Nanobody design against a muconolactone isomerase domain-containing protein

The target is a muconolactone isomerase domain-containing protein from Actinomycetota.

Target sequence: MLFFVRFDVTQPATVPNADLVETWKREAEAAIGAIEAGAVKHLWKVAGQRVVLAVVDLPTPEDLDRALGGLPIIREMGSGVRTEAVPIYEYTTFAEDLMGGVHGP

Starting nanobody, numbered sequentially along the chain: EVQLVESGGGVVQPGGSLRLSCVASRISVGDSMMAWYRQTPGNQRDWLATIMMDGFKLYADSVKGRFTVSRDNAKNTVYLQMNSLRPEDTALYYCRDHHYGYWGQGTLVTVSS

Co-folded model of the target and the binder:
Amino acid sequence: MLFFVRFDVTQPATVPNADLVETWKREAEAAIGAIEAGAVKHLWKVAGQRVVLAVVDLPTPEDLDRALGGLPIIREMGSGVRTEAVPIYEYTTFAEDLMGGVHGP
Amino acid sequence: EVQLVESGGGVVQPGGSLRLSCVASRISVGDSMMAWYRQTPGNQRDWLATIMMDGFKLYADSVKGRFTVSRDNAKNTVYLQMNSLRPEDTALYYCRDHHYGYWGQGTLVTVSS
């Protein structure tokens, strides 16, 4: 099951830049592992912003919640991280359903 | 500094089984994404299996159904159970922590007919 995920990182006023960088280093290492494992299909850093975009492939929404809750940046700076996630699927699947006259949204 | 020590490698016949161990120090295996990799001469390290902090497990297609990753937090150890071994599984096997990015030194598995 595919999800599009957006992470917005806001540095809390009480957190020095150096601590944010150290937390983000651990986050980056976890991200490398998730990419290699195929759980993250695409991962982009938005240039000039503290925003990360991902396409995640996990079996269920519950698995997504568990994976997000385990991320270093969420665990260590959760009040400074806003997460938005939406379920997505292949547009070609949607198009095939349209061509076949399947009743849908 | 984090140390990861693999063990359990050896020589086994095709169709045989081995269990590899990765003992961690100065990191808790329950607080890190832990992974197994292997390397053959002249090639890059290949990802095999990952155990997430919540216990969710992911496998490469080449080993799915034959290999099982697990951990014992009390022993601070990650395991790779390898069943139905094939000659192409001959490699140096590494564990890695995806919290700080440390590697073990590896343990050799040889599958020979």

All structures and binding effects here come from computation rather than experiment.

1. The first variant changes R to H at position 96 and H to T at position 98, in the binder's CDR3. R96 forms a salt bridge with target E29, while H98 hydrogen-bonds to target E29 and the A30 backbone and touches G33. Predicted affinity decreases sharply against the template, meaning the best design so far. No reliable binding pose emerges, possibly because both polar links to E29 are disturbed.

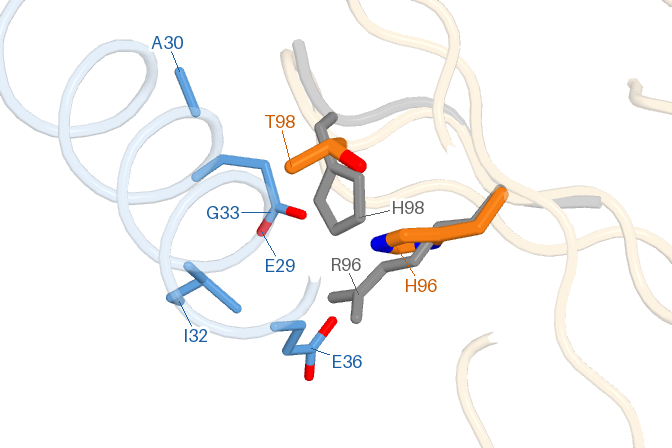
R to H at position 96 and H to T at position 98 near target E29, A30 and G33, overlaid on the template's pose, with old side chains gray, new ones orange and target residues blue. Only one of the repeated predictions is pictured each time, with dashes for its possible hydrogen bonds; the description keeps to bonds found in a majority of the models.

2. The binder takes M to H at position 33, in CDR1, and G to K at position 101, in CDR3. M33 rests against target G33, and G101 only grazes target E29. The modelled interaction gets much weaker. The nanobody cannot be placed with confidence, so contacts do not reveal which replacement is responsible.

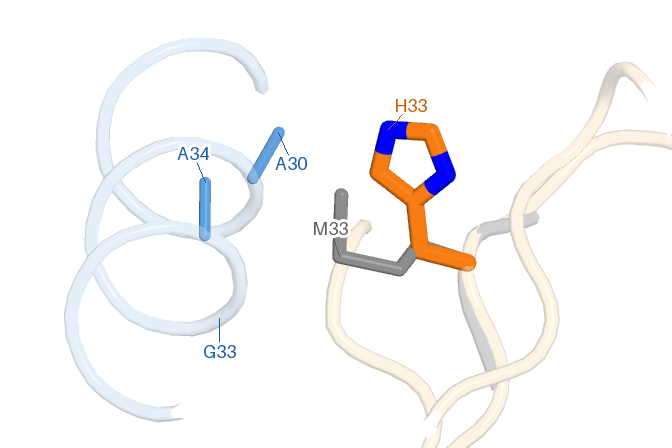
M to H at position 33, overlaid on the template's pose beside target A30, G33 and A34.

3. This variant combines D to R at position 31, F to P at position 56, L to Q at position 58 and D to V at position 97. Binder D31 pairs with target R75, F56 touches target P59 and D63, L58 meets target A37, and D97 brushes target E29. The set is predicted to be very harmful, and the binding geometry is uncertain. Repulsion between R31 and target R75 is one plausible contributor.

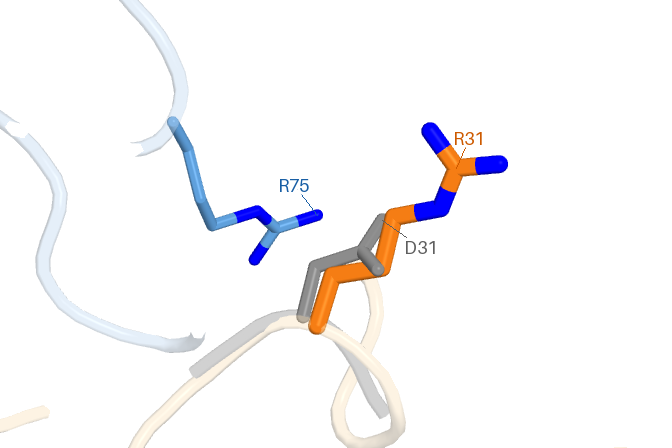
D to R at position 31, overlaid on the template's pose beside target R75.

4. In CDR2, the replacements are M to I at position 53 and F to Y at position 56. M53 lies against target G70, and F56 against target P59 and D63. Predicted affinity increases, and this variant becomes the template. I53 keeps the G70 contact, while Y56 rests on target L58 and P59. The ring may fit this nonpolar patch better, although either replacement could supply the gain.

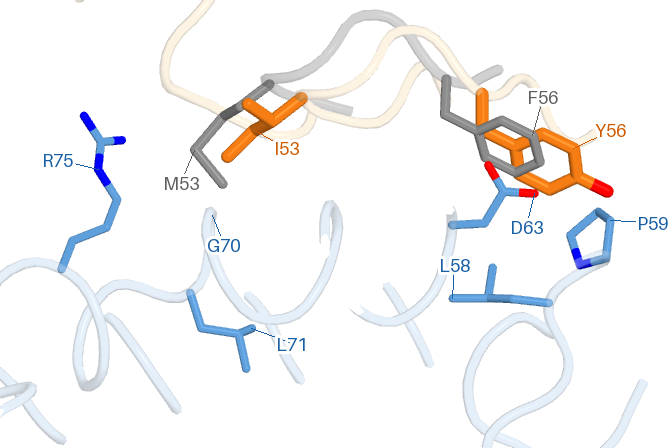
M to I at position 53 and F to Y at position 56, with target L58, P59, D63 and G70.

5. Next come Y to I at position 56 and H to Y at position 98. Y56 covers target L58 and P59, and H98 hydrogen-bonds to target E29 and A30 beside G33. The pair is predicted to be strongly harmful. No dependable complex results; tyrosine may be too large for the histidine's place against the target helix.

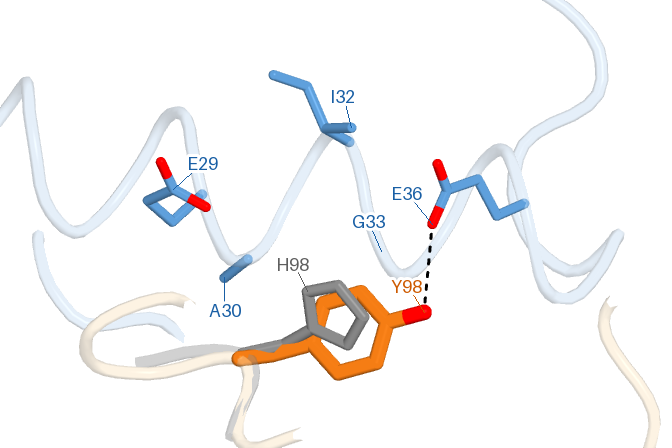
H to Y at position 98, near target E29, A30 and G33.

6. H to Y at position 98 is now paired with D to Y at position 31. The old residues hold different sites, H98 at target E29 and A30, and D31 at target R75. The modelled interaction gets far weaker, leaving the pose unresolved. Suspicion of Y98 grows, but it is never tested alone, and Y31 also gives up the charge that complements R75.

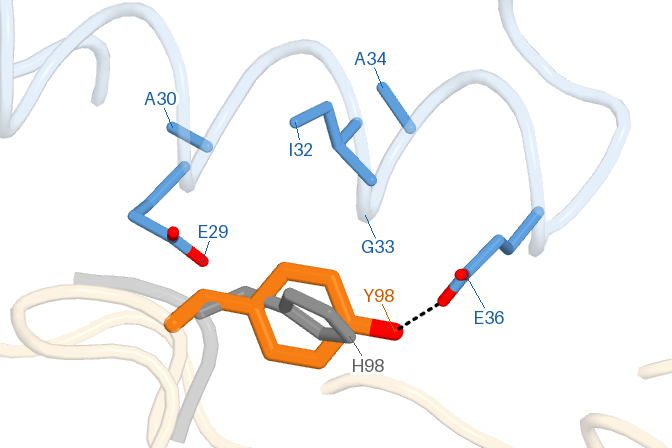
H to Y at position 98, with target E29, A30, G33 and A34.

7. The replacements are M to F at position 33 and Y to Q at position 100. Binder M33 contacts target G33 and A34, while Y100 leans on target R26. A large decrease in predicted affinity follows, with no trustworthy placement. Both rings tried at position 33 accompany losses, which suggests crowding against the helix, though each comes with another replacement.

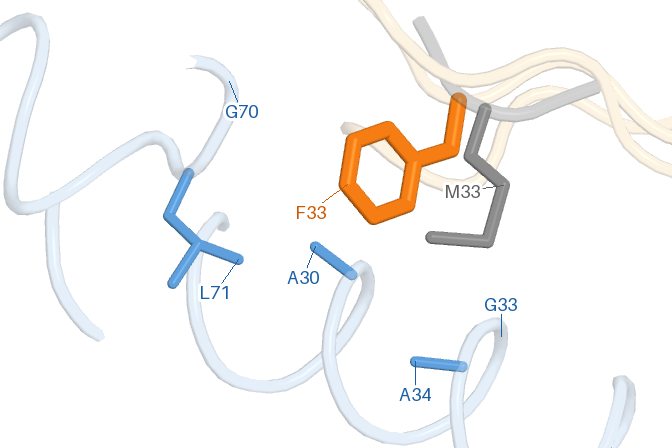
M to F at position 33, among target A30, G33, A34, G70 and L71.

8. This variant has D to E at position 31 and R to T at position 96. The old residues form salt bridges with target R75 and E29, respectively. Predicted affinity decreases steeply, and the complex is poorly defined. Glutamate preserves the negative charge whereas threonine removes the positive one, so losing R96 is the likelier cause.

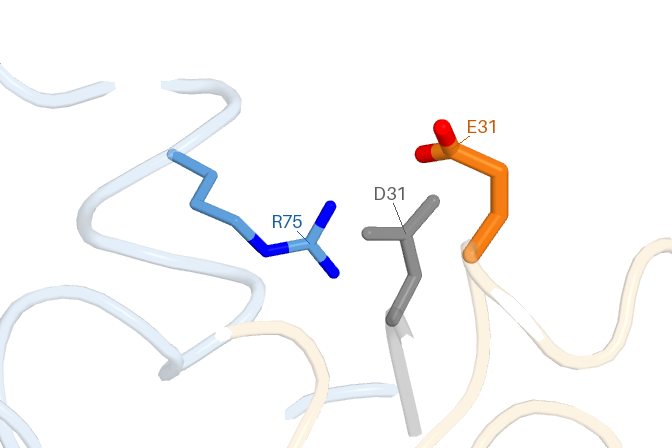
D to E at position 31, beside target R75.

9. The binder receives M to Q at position 33, I to M at position 53, D to N at position 54 and Y to F at position 56. M33 touches target G33 and A34, I53 target G70, and Y56 target L58 and P59. D54 rests on target R66, close to the similarly charged D63. The modelled interaction gets much weaker. Q33 and N54 hydrogen-bond to the target backbone at A30 and R66, respectively, but CDR2 shifts and D31 loses target R75. The new bonds apparently do not compensate for this rearrangement.

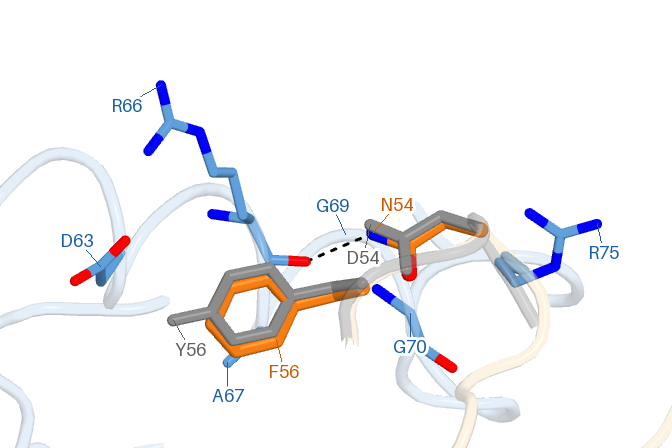
D to N at position 54 and Y to F at position 56 near target D63, R66 and G70, with the template overlaid on the variant's pose.

10. Within CDR2, the variant changes D to W at position 54 and L to Y at position 58. D54 sits against target R66 near D63, and binder L58 touches target A37. Predicted affinity increases greatly, and both replacements enter the template. W54 spreads across target L58, D63, R66 and A67 and hydrogen-bonds to D63. Y58 reaches target A37 and A39, while Y56 leaves target L58. Tryptophan probably helps by removing charge repulsion, burying more surface and offering its ring NH to the carboxylate, though Y58 may contribute too.

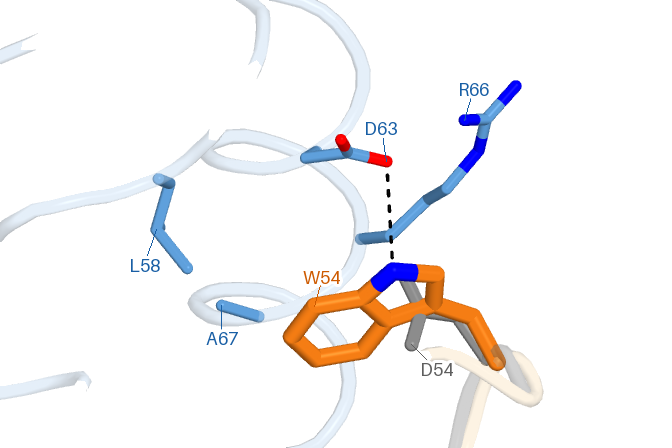
D to W at position 54, with target L58, D63, R66 and A67.

11. The replacements are D to W at position 31, T to E at position 50, I to L at position 53 and G to Y at position 101. The old residues meet target R75, A37, G70 and, marginally, E29, in that order. Together the changes are predicted to be highly harmful. Without a credible pose the cause stays open, although a charged E50 could suit the nonpolar A37 poorly.

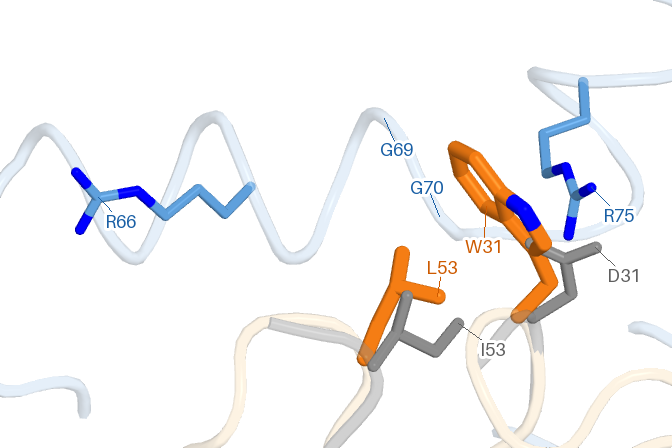
D to W at position 31 and I to L at position 53, overlaid on the template's pose near target R66, G70 and R75.

12. This variant carries W to N at position 54 and Y to L at position 58. W54 spans target L58, D63, R66 and A67, and Y58 touches target A37 and A39. The modelled interaction gets far weaker. N54 retains only R66 and binder L58 only A37, although Y56 regains target L58. Since asparagine is neutral, avoiding repulsion at position 54 seems insufficient without the contacts that the aromatic residues supply.

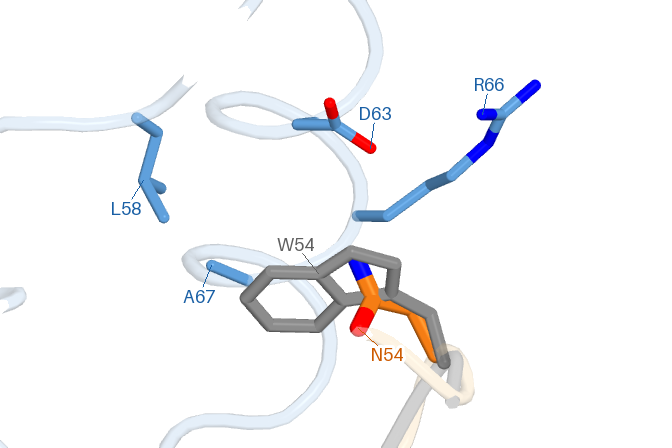
W to N at position 54, facing target L58, D63, R66 and A67.

13. The binder takes S to A at position 32, M to Q at position 33, I to Q at position 53 and Y to L at position 58. S32 has no persistent target contact; M33 touches target A30, G33 and A34, I53 target G70, and Y58 target A37 and A39. The modelled interaction gets stronger, and all four replacements pass into the template. Q33 hydrogen-bonds to the target backbone at A30 and A34, and Q53 does so at R66 while still touching G70. Binder L58 keeps target A37, and Y56 recovers target L58. The glutamines plausibly help by reaching backbone left accessible by small target residues, but neither is tested alone.

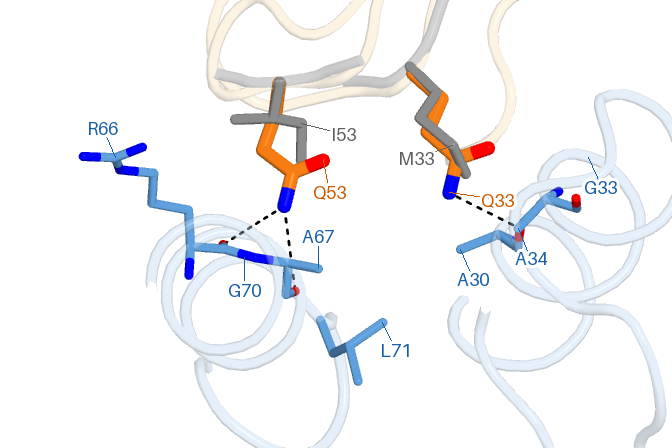
M to Q at position 33 and I to Q at position 53, with target A30, A34, R66 and G70.

14. Here the changes are Q to I at position 53 and W to N at position 54. Q53 bonds to the backbone of target R66, and W54 covers the patch around target D63. Predicted affinity decreases greatly. I53 moves to target R75, while N54 bonds to the R66 backbone and touches target G69 and G70. Q33 loses its bond to target A34, and T50 leaves target A37. The shift resembles that of variant 9, suggesting that Q53 and W54 help hold CDR2 in place.

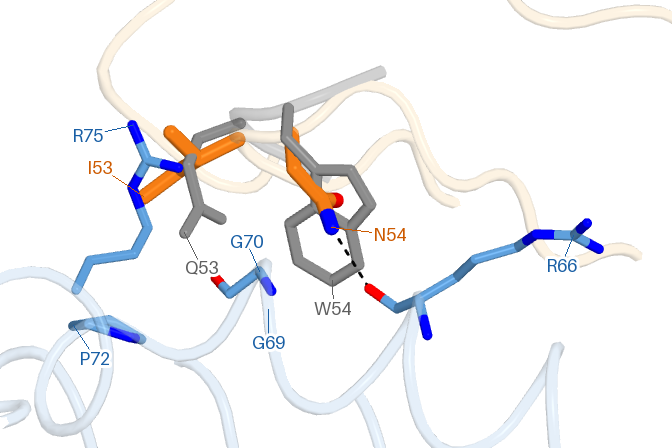
Q to I at position 53 and W to N at position 54 near target R66, G70 and R75, with the template overlaid on the variant's pose.

15. Q to I at position 53 and W to N at position 54 now join H to S at position 99 and Y to D at position 100. Q53 and W54 meet the target around R66; H99 and Y100 both touch target R26, and H99 also reaches P72. This combination is predicted to be very harmful. Unlike variant 14, it yields no convincing pose, hinting that H99, Y100 or both help seat the binder.

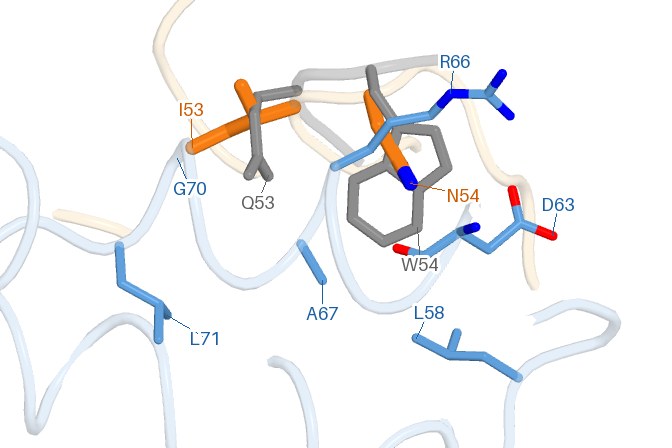
Q to I at position 53 and W to N at position 54, overlaid on the template's pose near target D63, R66 and G70.

16. The variant changes D to Y at position 31 and W to L at position 54. D31 forms a salt bridge with target R75, and W54 contacts target L58, D63, R66 and A67. The modelled interaction gets much weaker. Y31 touches R75 and bonds to it through its own backbone, but without charge pairing. L54 reaches only target R66 and G69, and Q53 moves its hydrogen bond to the backbone of target G70. The lost salt bridge and leucine's smaller footprint may both matter.

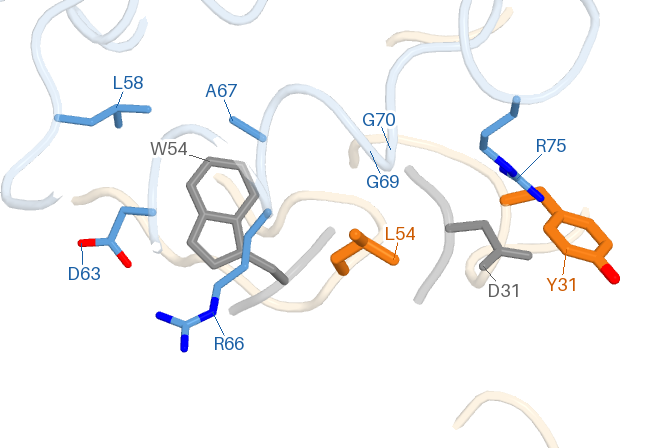
D to Y at position 31 and W to L at position 54, with target D63, R66, G69 and R75.

The best design overall is variant 13, whose predicted affinity is far above that of the start. It carries A32, Q33, Q53, W54 and Y56, with binder position 58 back at leucine.

Final sequence: EVQLVESGGGVVQPGGSLRLSCVASRISVGDAQMAWYRQTPGNQRDWLATIMQWGYKLYADSVKGRFTVSRDNAKNTVYLQMNSLRPEDTALYYCRDHHYGYWGQGTLVTVSS

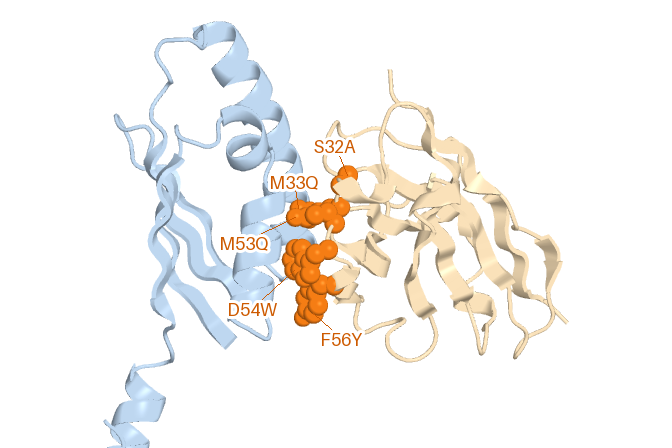
The final complex, with the target pale blue, the binder pale orange and side chains that differ from the start as orange spheres.

The predictions favor tryptophan at binder position 54, where a broad ring can cover the patch around target D63 and donate a hydrogen bond. Alongside it they favor glutamines at positions 33 and 53 to reach the target backbone, and Y56 against target L58 and P59. Leucine suffices at binder position 58, joining W47 and T50 around target A37, while framework Y37 bonds to target E36.

They also favor keeping D31 opposite target R75, R96 and H98 at target E29, and H99 and Y100 against target R26. Choices to avoid are rings at position 33, tyrosine at 98, smaller or acidic residues at 54, and loss of the charge at 31 or 96. Because every variant changes several residues, these preferences are best read as support for the combination.